# Reading a nanobody interface on a helix-turn-helix protein

Our starting design is a 113-residue nanobody, modelled against a helix-turn-helix domain protein from Enterobacterales. The target sequence may represent just one domain of that protein.

Target: MEIINKYNLGTMNERDEVFFLALGVRIAEARKSKGLTQRKLAEMLGIAQQTLAHYEVARLKLSASFLPELSRILDCTIDELLGMEEKKESSLQYK

Starting nanobody: DVQLVESGGGLVQPGGSLRLSCAASESISSKDTLAWYRQGPGEQRELVAVILSDGDTRYADSVKGRFTISRDNAKNMVYLLMSNLRPEDTAVYYCNRFGRKPWGQGTQVTVSS

Predicted starting complex, target first:
Amino acid sequence: MEIINKYNLGTMNERDEVFFLALGVRIAEARKSKGLTQRKLAEMLGIAQQTLAHYEVARLKLSASFLPELSRILDCTIDELLGMEEKKESSLQYK
Amino acid sequence: DVQLVESGGGLVQPGGSLRLSCAASESISSKDTLAWYRQGPGEQRELVAVILSDGDTRYADSVKGRFTISRDNAKNMVYLLMSNLRPEDTAVYYCNRFGRKPWGQGTQVTVSS
Repeated sequence: MEIINKYNLGTMNERDEVFFLALGVRIAEARKSKGLTQRKLAEMLGIAQQTLAHYEVARLKLSASFLPELSRILDCTIDELLGMEEKKESSLQYK
Repeated sequence: DVQLVESGGGLVQPGGSLRLSCAASESISSKDTLAWYRQGPGEQRELVAVILSDGDTRYADSVKGRFTISRDNAKNMVYLLMSNLRPEDTAVYYCNRFGRKPWGQGTQVTVSS
């Protein structure tokens, strides 16, 4: 079964691309702020480093099942990862 | 209350190049993630390129290999170098702090023969 976004089935593929690209950026931001390499975060998630790298650049769609673990490891809410929450709790970062 | 001013757009032939600039009037932290978006006629605004505070970059598949985002922290500027432009790159291009409002007026890029 081929990945559906490779077929470019119109608006759904474009919406998924924007969503997962932004999600990958947020994961990378949070990971780097914690001083974690892709290798280390992947080890903590129980996946290959290459798989995490693909999630961070949206070459693969992240499974929702990883969100709770990512939230715990990266010390951020799931809403923050999904871009559904402004940075109210991180207002201290408005230095 | 940050104002971001996009510039550098214009009319260009297919295969041509343009460099877009984005200047903040004030209050942009060098720690911010900065991004370019674009919106074509009748389309939703889409993320094009991102540059993180440490210089790491990300690109939409449609522009990978053709566009380069960069930032100049000393000048509080971000740039988008676009090469090998195609008609489908025609859009208004916007820059901001990774989707944070408000959006600027954008700069029009038109790729046509």

Structures and effects on binding are all computed, not measured, and each verdict reflects how a structure prediction model rates the interface. Numbering runs sequentially along each chain and follows no antibody scheme.

The nanobody lies along a target helix, using its framework as well as its three CDR loops. Framework L47, CDR2's V50 and R58, and CDR3's F98 cover a hydrophobic patch formed by target L21, A22, V25 and V57, with F98 also touching target R26. Further along, T33 of CDR1 hydrogen-bonds to target E29, and L52 of CDR2 rests against that same glutamate. The nanobody's D54 and D56 form salt bridges with target K32.

Each mutant carries one substitution and is compared with the incumbent, the best design up to that point.

## Around CDR2 and CDR3

What does D54->Y do in CDR2?

Prediction: The mutant is predicted to bind much more weakly. D54 lies against target K32 and pairs with its positive charge, whereas with tyrosine the model finds no reliable placement for the nanobody. Trading a compact carboxylate for a large neutral ring probably removes an electrostatic anchor.

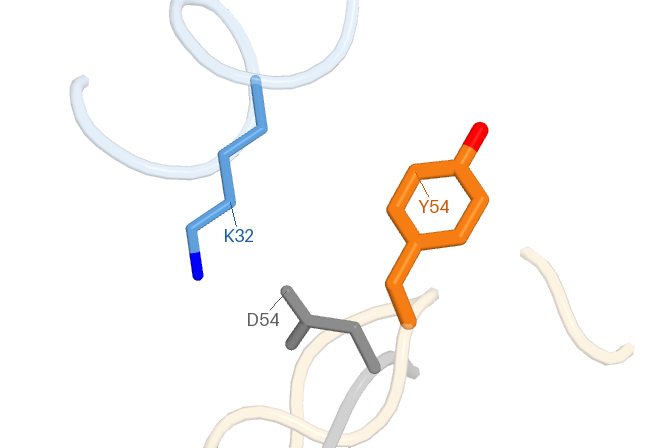
D54->Y beside target K32, with the old side chain in gray, the new one in orange and target residues in blue. Each close-up shows one of several predicted models, with close polar atoms joined by dashes; the description keeps to bonds found in a majority of the models.

How does R100->I, in CDR3, compare?

Prediction: Predicted binding is essentially unchanged. Neither arginine nor isoleucine keeps up a contact with the target, which may be why such different side chains fare alike. The incumbent keeps R100.

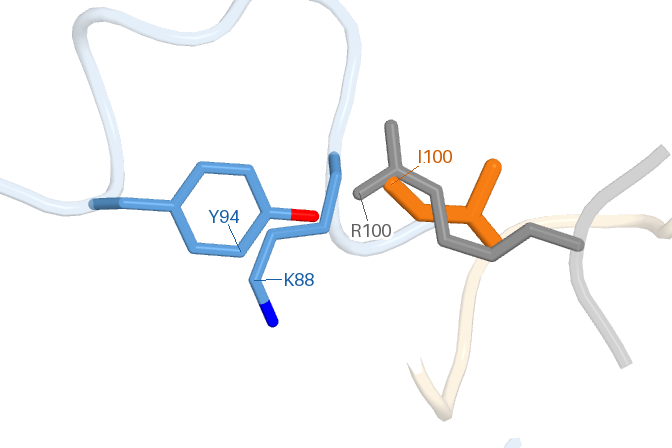
R100->I, shown with target K88 and Y94.

What happens with S53->D in CDR2?

Prediction: This substitution is computed to be unfavorable. S53 has no lasting contact to lose, yet the mutant's docking is uncertain, so the contacts offer no explanation. One possibility is that another negative charge next to the nanobody's D54 and D56 disturbs the loop.

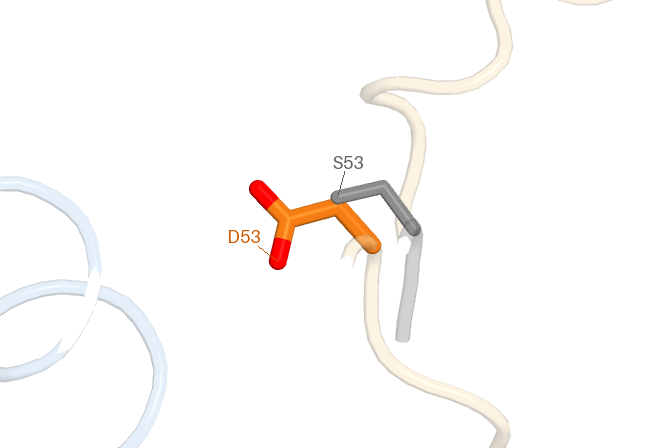
S53->D, with the mutant laid onto the incumbent's pose and no target residue near enough to draw.

What follows from R58->K, also in CDR2?

Prediction: The calculation strongly disfavors it. R58 rests on target L21, V25 and V57, and the lysine mutant has no well-defined binding position. Both residues are positive, so charge alone seems insufficient. Arginine's longer reach and flat guanidinium group may cover this surface in a way lysine cannot.

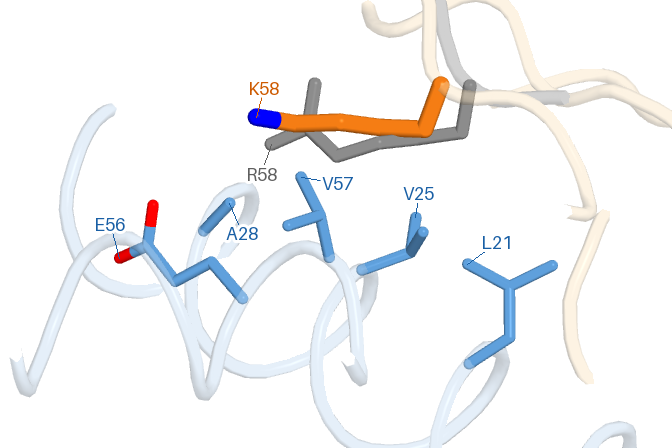
R58->K among target L21, V25, A28, E56 and V57.

## The CDR3 loop

How does the design respond to F98->I?

Prediction: Predicted binding is far weaker. The ring of F98 lies across target A22, V25 and R26, while isoleucine leaves the model unsure how the proteins meet. Isoleucine is hydrophobic too, which suggests that the size and flat face of phenylalanine matter here.

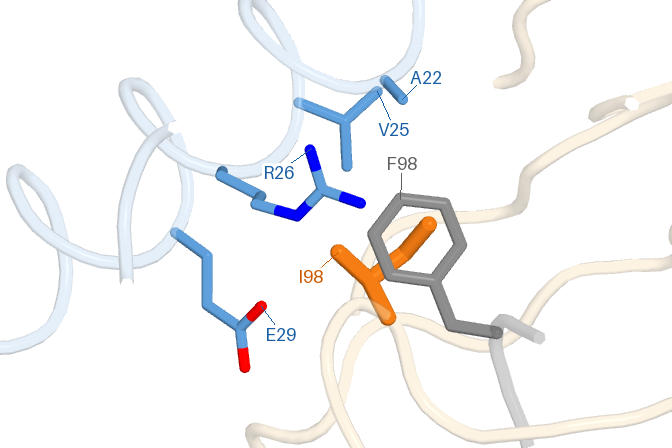
F98->I with target A22, V25, R26 and E29.

What about G99->D, one position along?

Prediction: This mutant is predicted to bind more tightly. Glycine has no side chain and makes no consistent contact, but aspartate forms a salt bridge with target R26. The gain likely comes from giving that arginine an oppositely charged partner beside the F98 packing site. The D99 design becomes the incumbent.

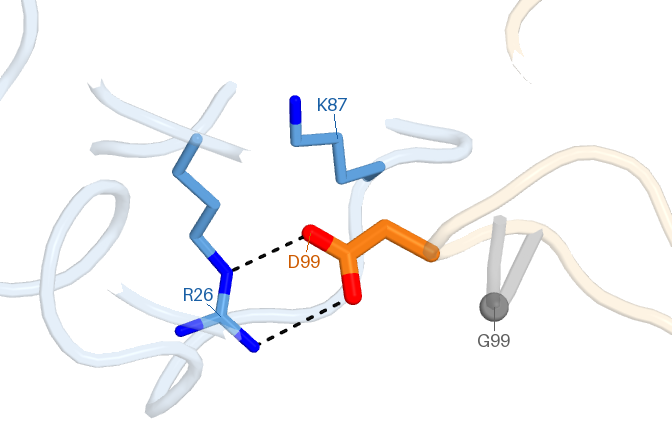
G99->D with target R26 and K87, the previous nanobody laid onto the new pose.

With D99 in place, what does F98->S do?

Prediction: The change is computed to be highly unfavorable. Serine removes the ring that covers target A22, V25 and R26, and no dependable pose emerges. As with isoleucine, the loss of a broad aromatic surface is the likely cause, and having aspartate next door does not make up for it.

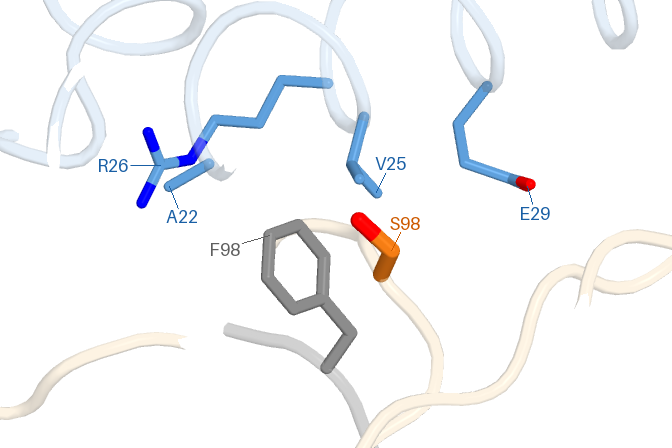
F98->S with target A22, V25, R26 and E29.

How does D99->S fare?

Prediction: The mutant is predicted to bind more weakly. Serine still reaches target R26, but through a hydrogen bond in place of the salt bridge. Elsewhere, the nanobody's L52 gains packing against target K32 and its R58 pairs with target E56, without reversing the outcome. Since aspartate outperforms both glycine and serine, negative charge appears to be what counts. D99 stays.

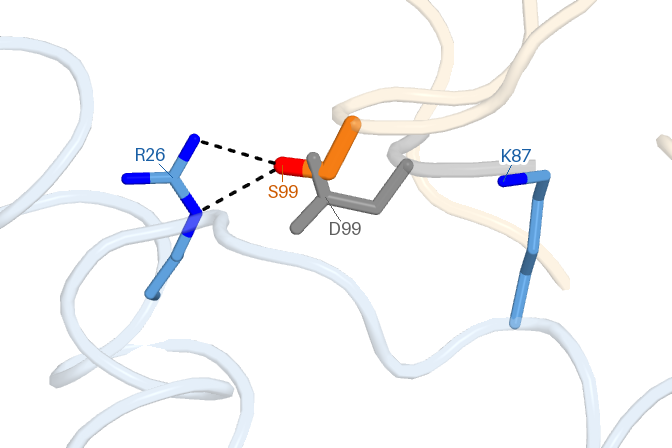
D99->S near target R26 and K87.

## Positions 52 and 33

What is the effect of L52->F in CDR2?

Prediction: The calculation favors it. In the incumbent, leucine only grazes target A28, E29 and K32, whereas phenylalanine settles against them and also reaches V25. The ring plausibly fills space that leucine leaves open along the helix.

The nanobody's R58 adjusts as well, giving up target L21 and forming a salt bridge with E56, though it also comes near the positively charged target R31. The design with F52 and D99 is now the incumbent.

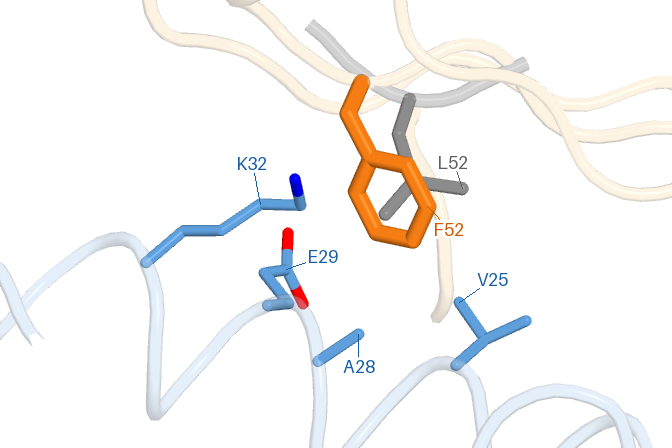
L52->F against target V25, A28, E29 and K32.

What does T33->E do in CDR1?

Prediction: Predicted binding drops sharply. T33 hydrogen-bonds to target E29, and with glutamate the model cannot settle on an arrangement. A longer, negative side chain facing another glutamate could bring both crowding and repulsion.

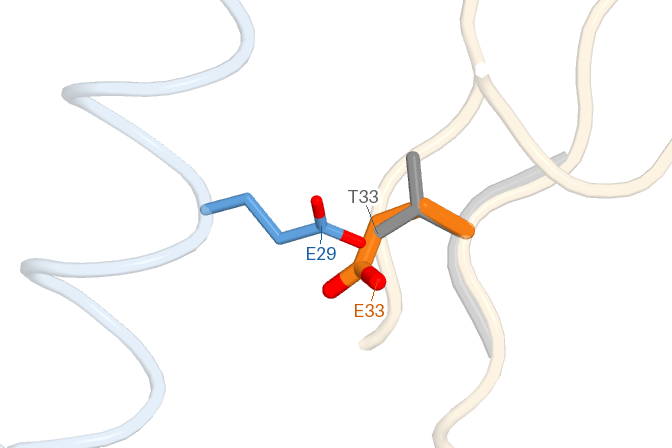
T33->E near target E29, with the mutant laid onto the incumbent's pose.

And the opposite charge, T33->R?

Prediction: This mutant is predicted to bind much more weakly. Arginine could in principle replace threonine's hydrogen bond with a salt bridge to target E29, but no trustworthy pose appears. With both charges disfavored, side-chain length may matter more here than the sign of the charge.

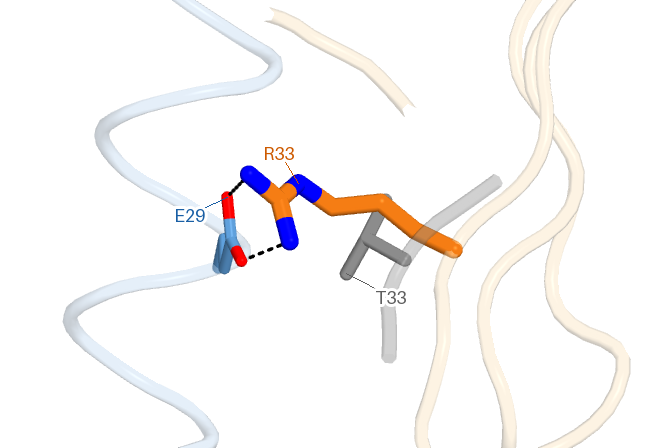
T33->R near target E29.

How does T33->S compare?

Prediction: It is strongly disfavored by the calculation. Serine keeps a hydroxyl, yet it only touches target E29, without the hydrogen bond. The nanobody's L47 gains contact with target V25 and its F98 with target E29, while its R58 moves away from target R31 and loses the salt bridge to E56. Threonine's methyl group may help hold the hydroxyl in position, so a short side chain is apparently not enough.

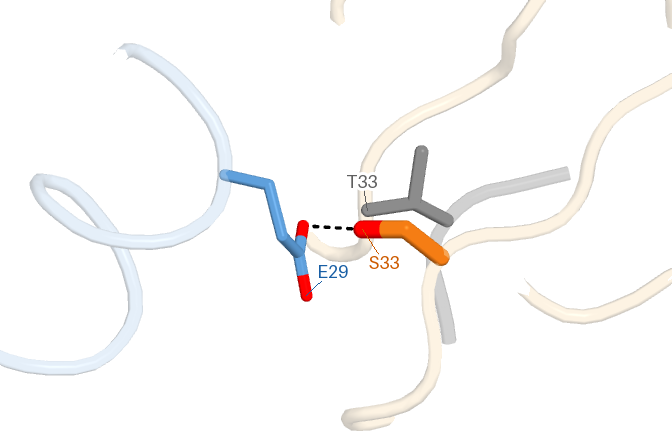
T33->S beside target E29.

Back in CDR2, what comes of F52->W?

Prediction: Predicted binding is much weaker. Tryptophan lies against the same target residues as phenylalanine, namely V25, A28, E29 and K32, so the contacts do not account for the drop. Its larger double ring may simply fit the space less well.

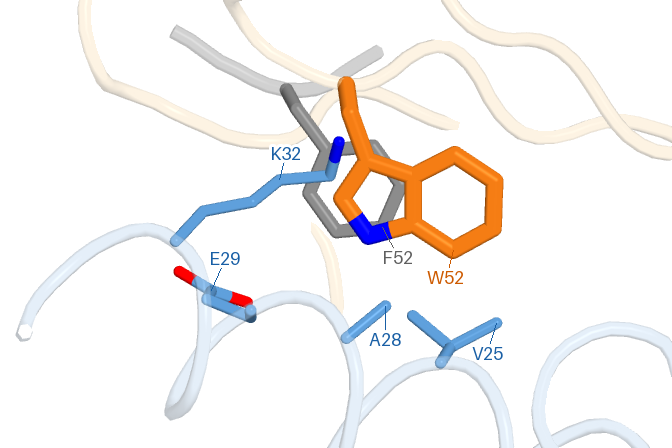
F52->W against target V25, A28, E29 and K32.

What about F52->Y?

Prediction: The substitution is computed to be very unfavorable. Tyrosine keeps the packing on target V25, A28, E29 and K32, but the nanobody's R58 loses both its contact with target V25 and its salt bridge to E56. The added hydroxyl may crowd that arginine. Taken together, the variants suggest a narrow size window, with leucine too small and tyrosine and tryptophan too large.

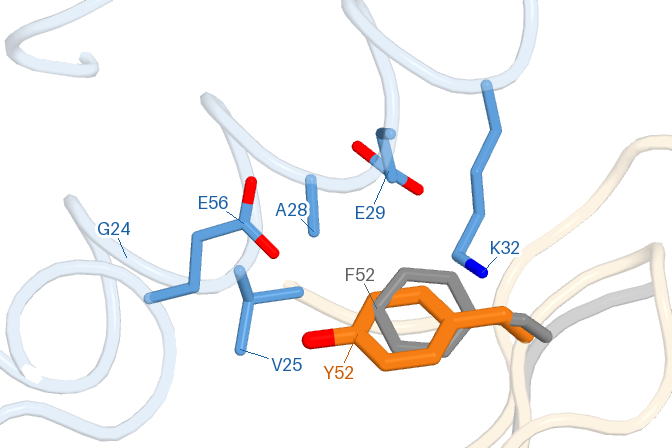
F52->Y with target G24, V25, A28, E29, K32 and E56.

## The CDR2 aspartates and CDR1

What happens with D54->Q?

Prediction: The mutant is predicted to bind far more weakly. The packing and salt bridge with target K32 disappear, and the nanobody adopts a different pose in which glutamine hydrogen-bonds to target E56. Both glutamine and tyrosine are neutral and larger than aspartate, so a short acidic side chain seems to help fix the original orientation.

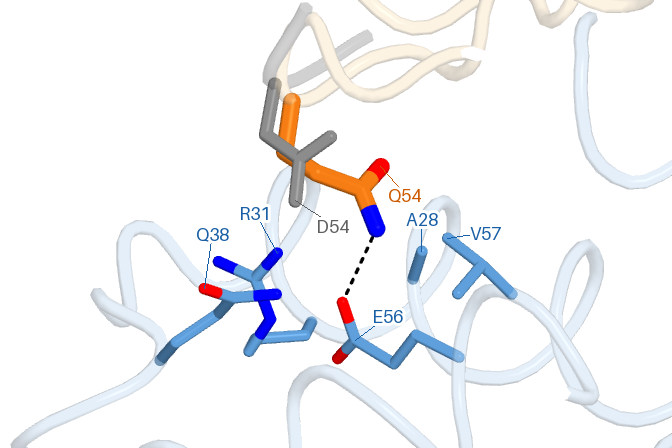
D54->Q with target A28, R31, Q38, E56 and V57, the previous nanobody laid onto the new pose.

How does the nanobody respond to D56->N?

Prediction: The calculation disfavors this by a wide margin. D56 forms a salt bridge with target K32, and the asparagine mutant cannot be placed with any certainty. Because asparagine has nearly the same size and shape, the missing charge is the most likely reason.

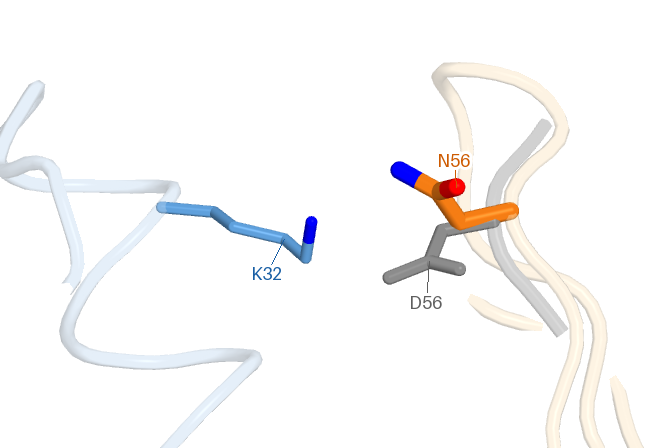
D56->N near target K32, with the mutant laid onto the incumbent's pose.

In CDR1, what does T33->I do?

Prediction: Predicted binding is weaker, though by less than with the other substitutions here. Isoleucine leans on target E29 but has no hydroxyl to hydrogen-bond with it. Like threonine, it branches at the beta carbon, which may preserve part of the fit. The position seems to prefer that shape and a hydroxyl together.

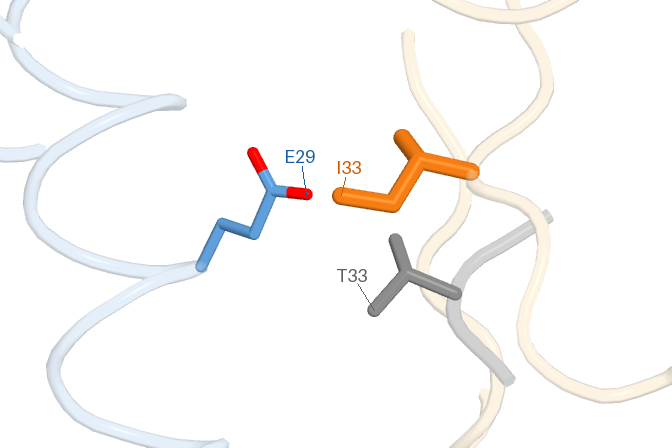
T33->I beside target E29.

What is the effect of D56->W in CDR2?

Prediction: It is computed to be strongly unfavorable. Tryptophan cannot reproduce the salt bridge to target K32, and the model offers no convincing docking. Its bulk may contribute, but the asparagine result suggests that losing the charge is enough.

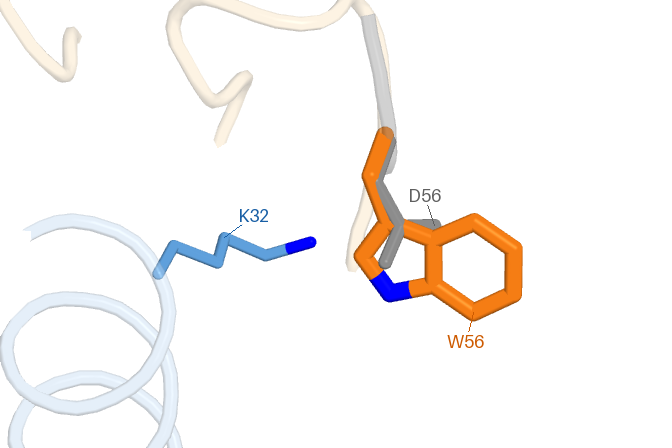
D56->W near target K32, with the mutant laid onto the incumbent's pose.

## The whole interface

The best design carries L52->F + G99->D. It is predicted to bind much more tightly than the starting nanobody, and its interface is modelled with confidence.

Final nanobody: DVQLVESGGGLVQPGGSLRLSCAASESISSKDTLAWYRQGPGEQRELVAVIFSDGDTRYADSVKGRFTISRDNAKNMVYLLMSNLRPEDTAVYYCNRFDRKPWGQGTQVTVSS

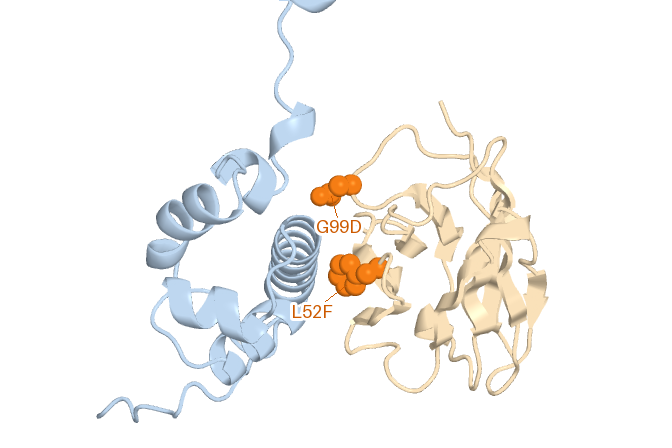
The final complex, with the target in pale blue, the nanobody in pale orange and the side chains that differ from the start as orange spheres.

The predictions favor a binder that packs closely around target V25 and supplies acidic partners for the basic residues nearby. Phenylalanine is preferred at nanobody positions 52 and 98, the former covering target V25, A28, E29 and K32, the latter V25 and R26. Arginine at 58 combines packing on target V25 and V57 with a salt bridge to E56. The nanobody's L47 and V50 complete the hydrophobic surface, although neither is tested here.

Around that core, the calculations favor aspartates at nanobody positions 54 and 56 for target K32, aspartate at 99 for target R26, and threonine at 33 to hydrogen-bond with target E29. Position 100 appears tolerant. Some like charges remain close, with nanobody E46, R58, D61 and K64 near target E14, R31, E17 and R59 respectively, and whether relieving them would help is unresolved.

The predictions argue against neutralizing the contacting aspartates, adding one at 53, shrinking F98, enlarging F52 or replacing T33. Even swaps that look conservative, such as arginine to lysine, threonine to serine or phenylalanine to tyrosine, carry large predicted costs where they meet this target.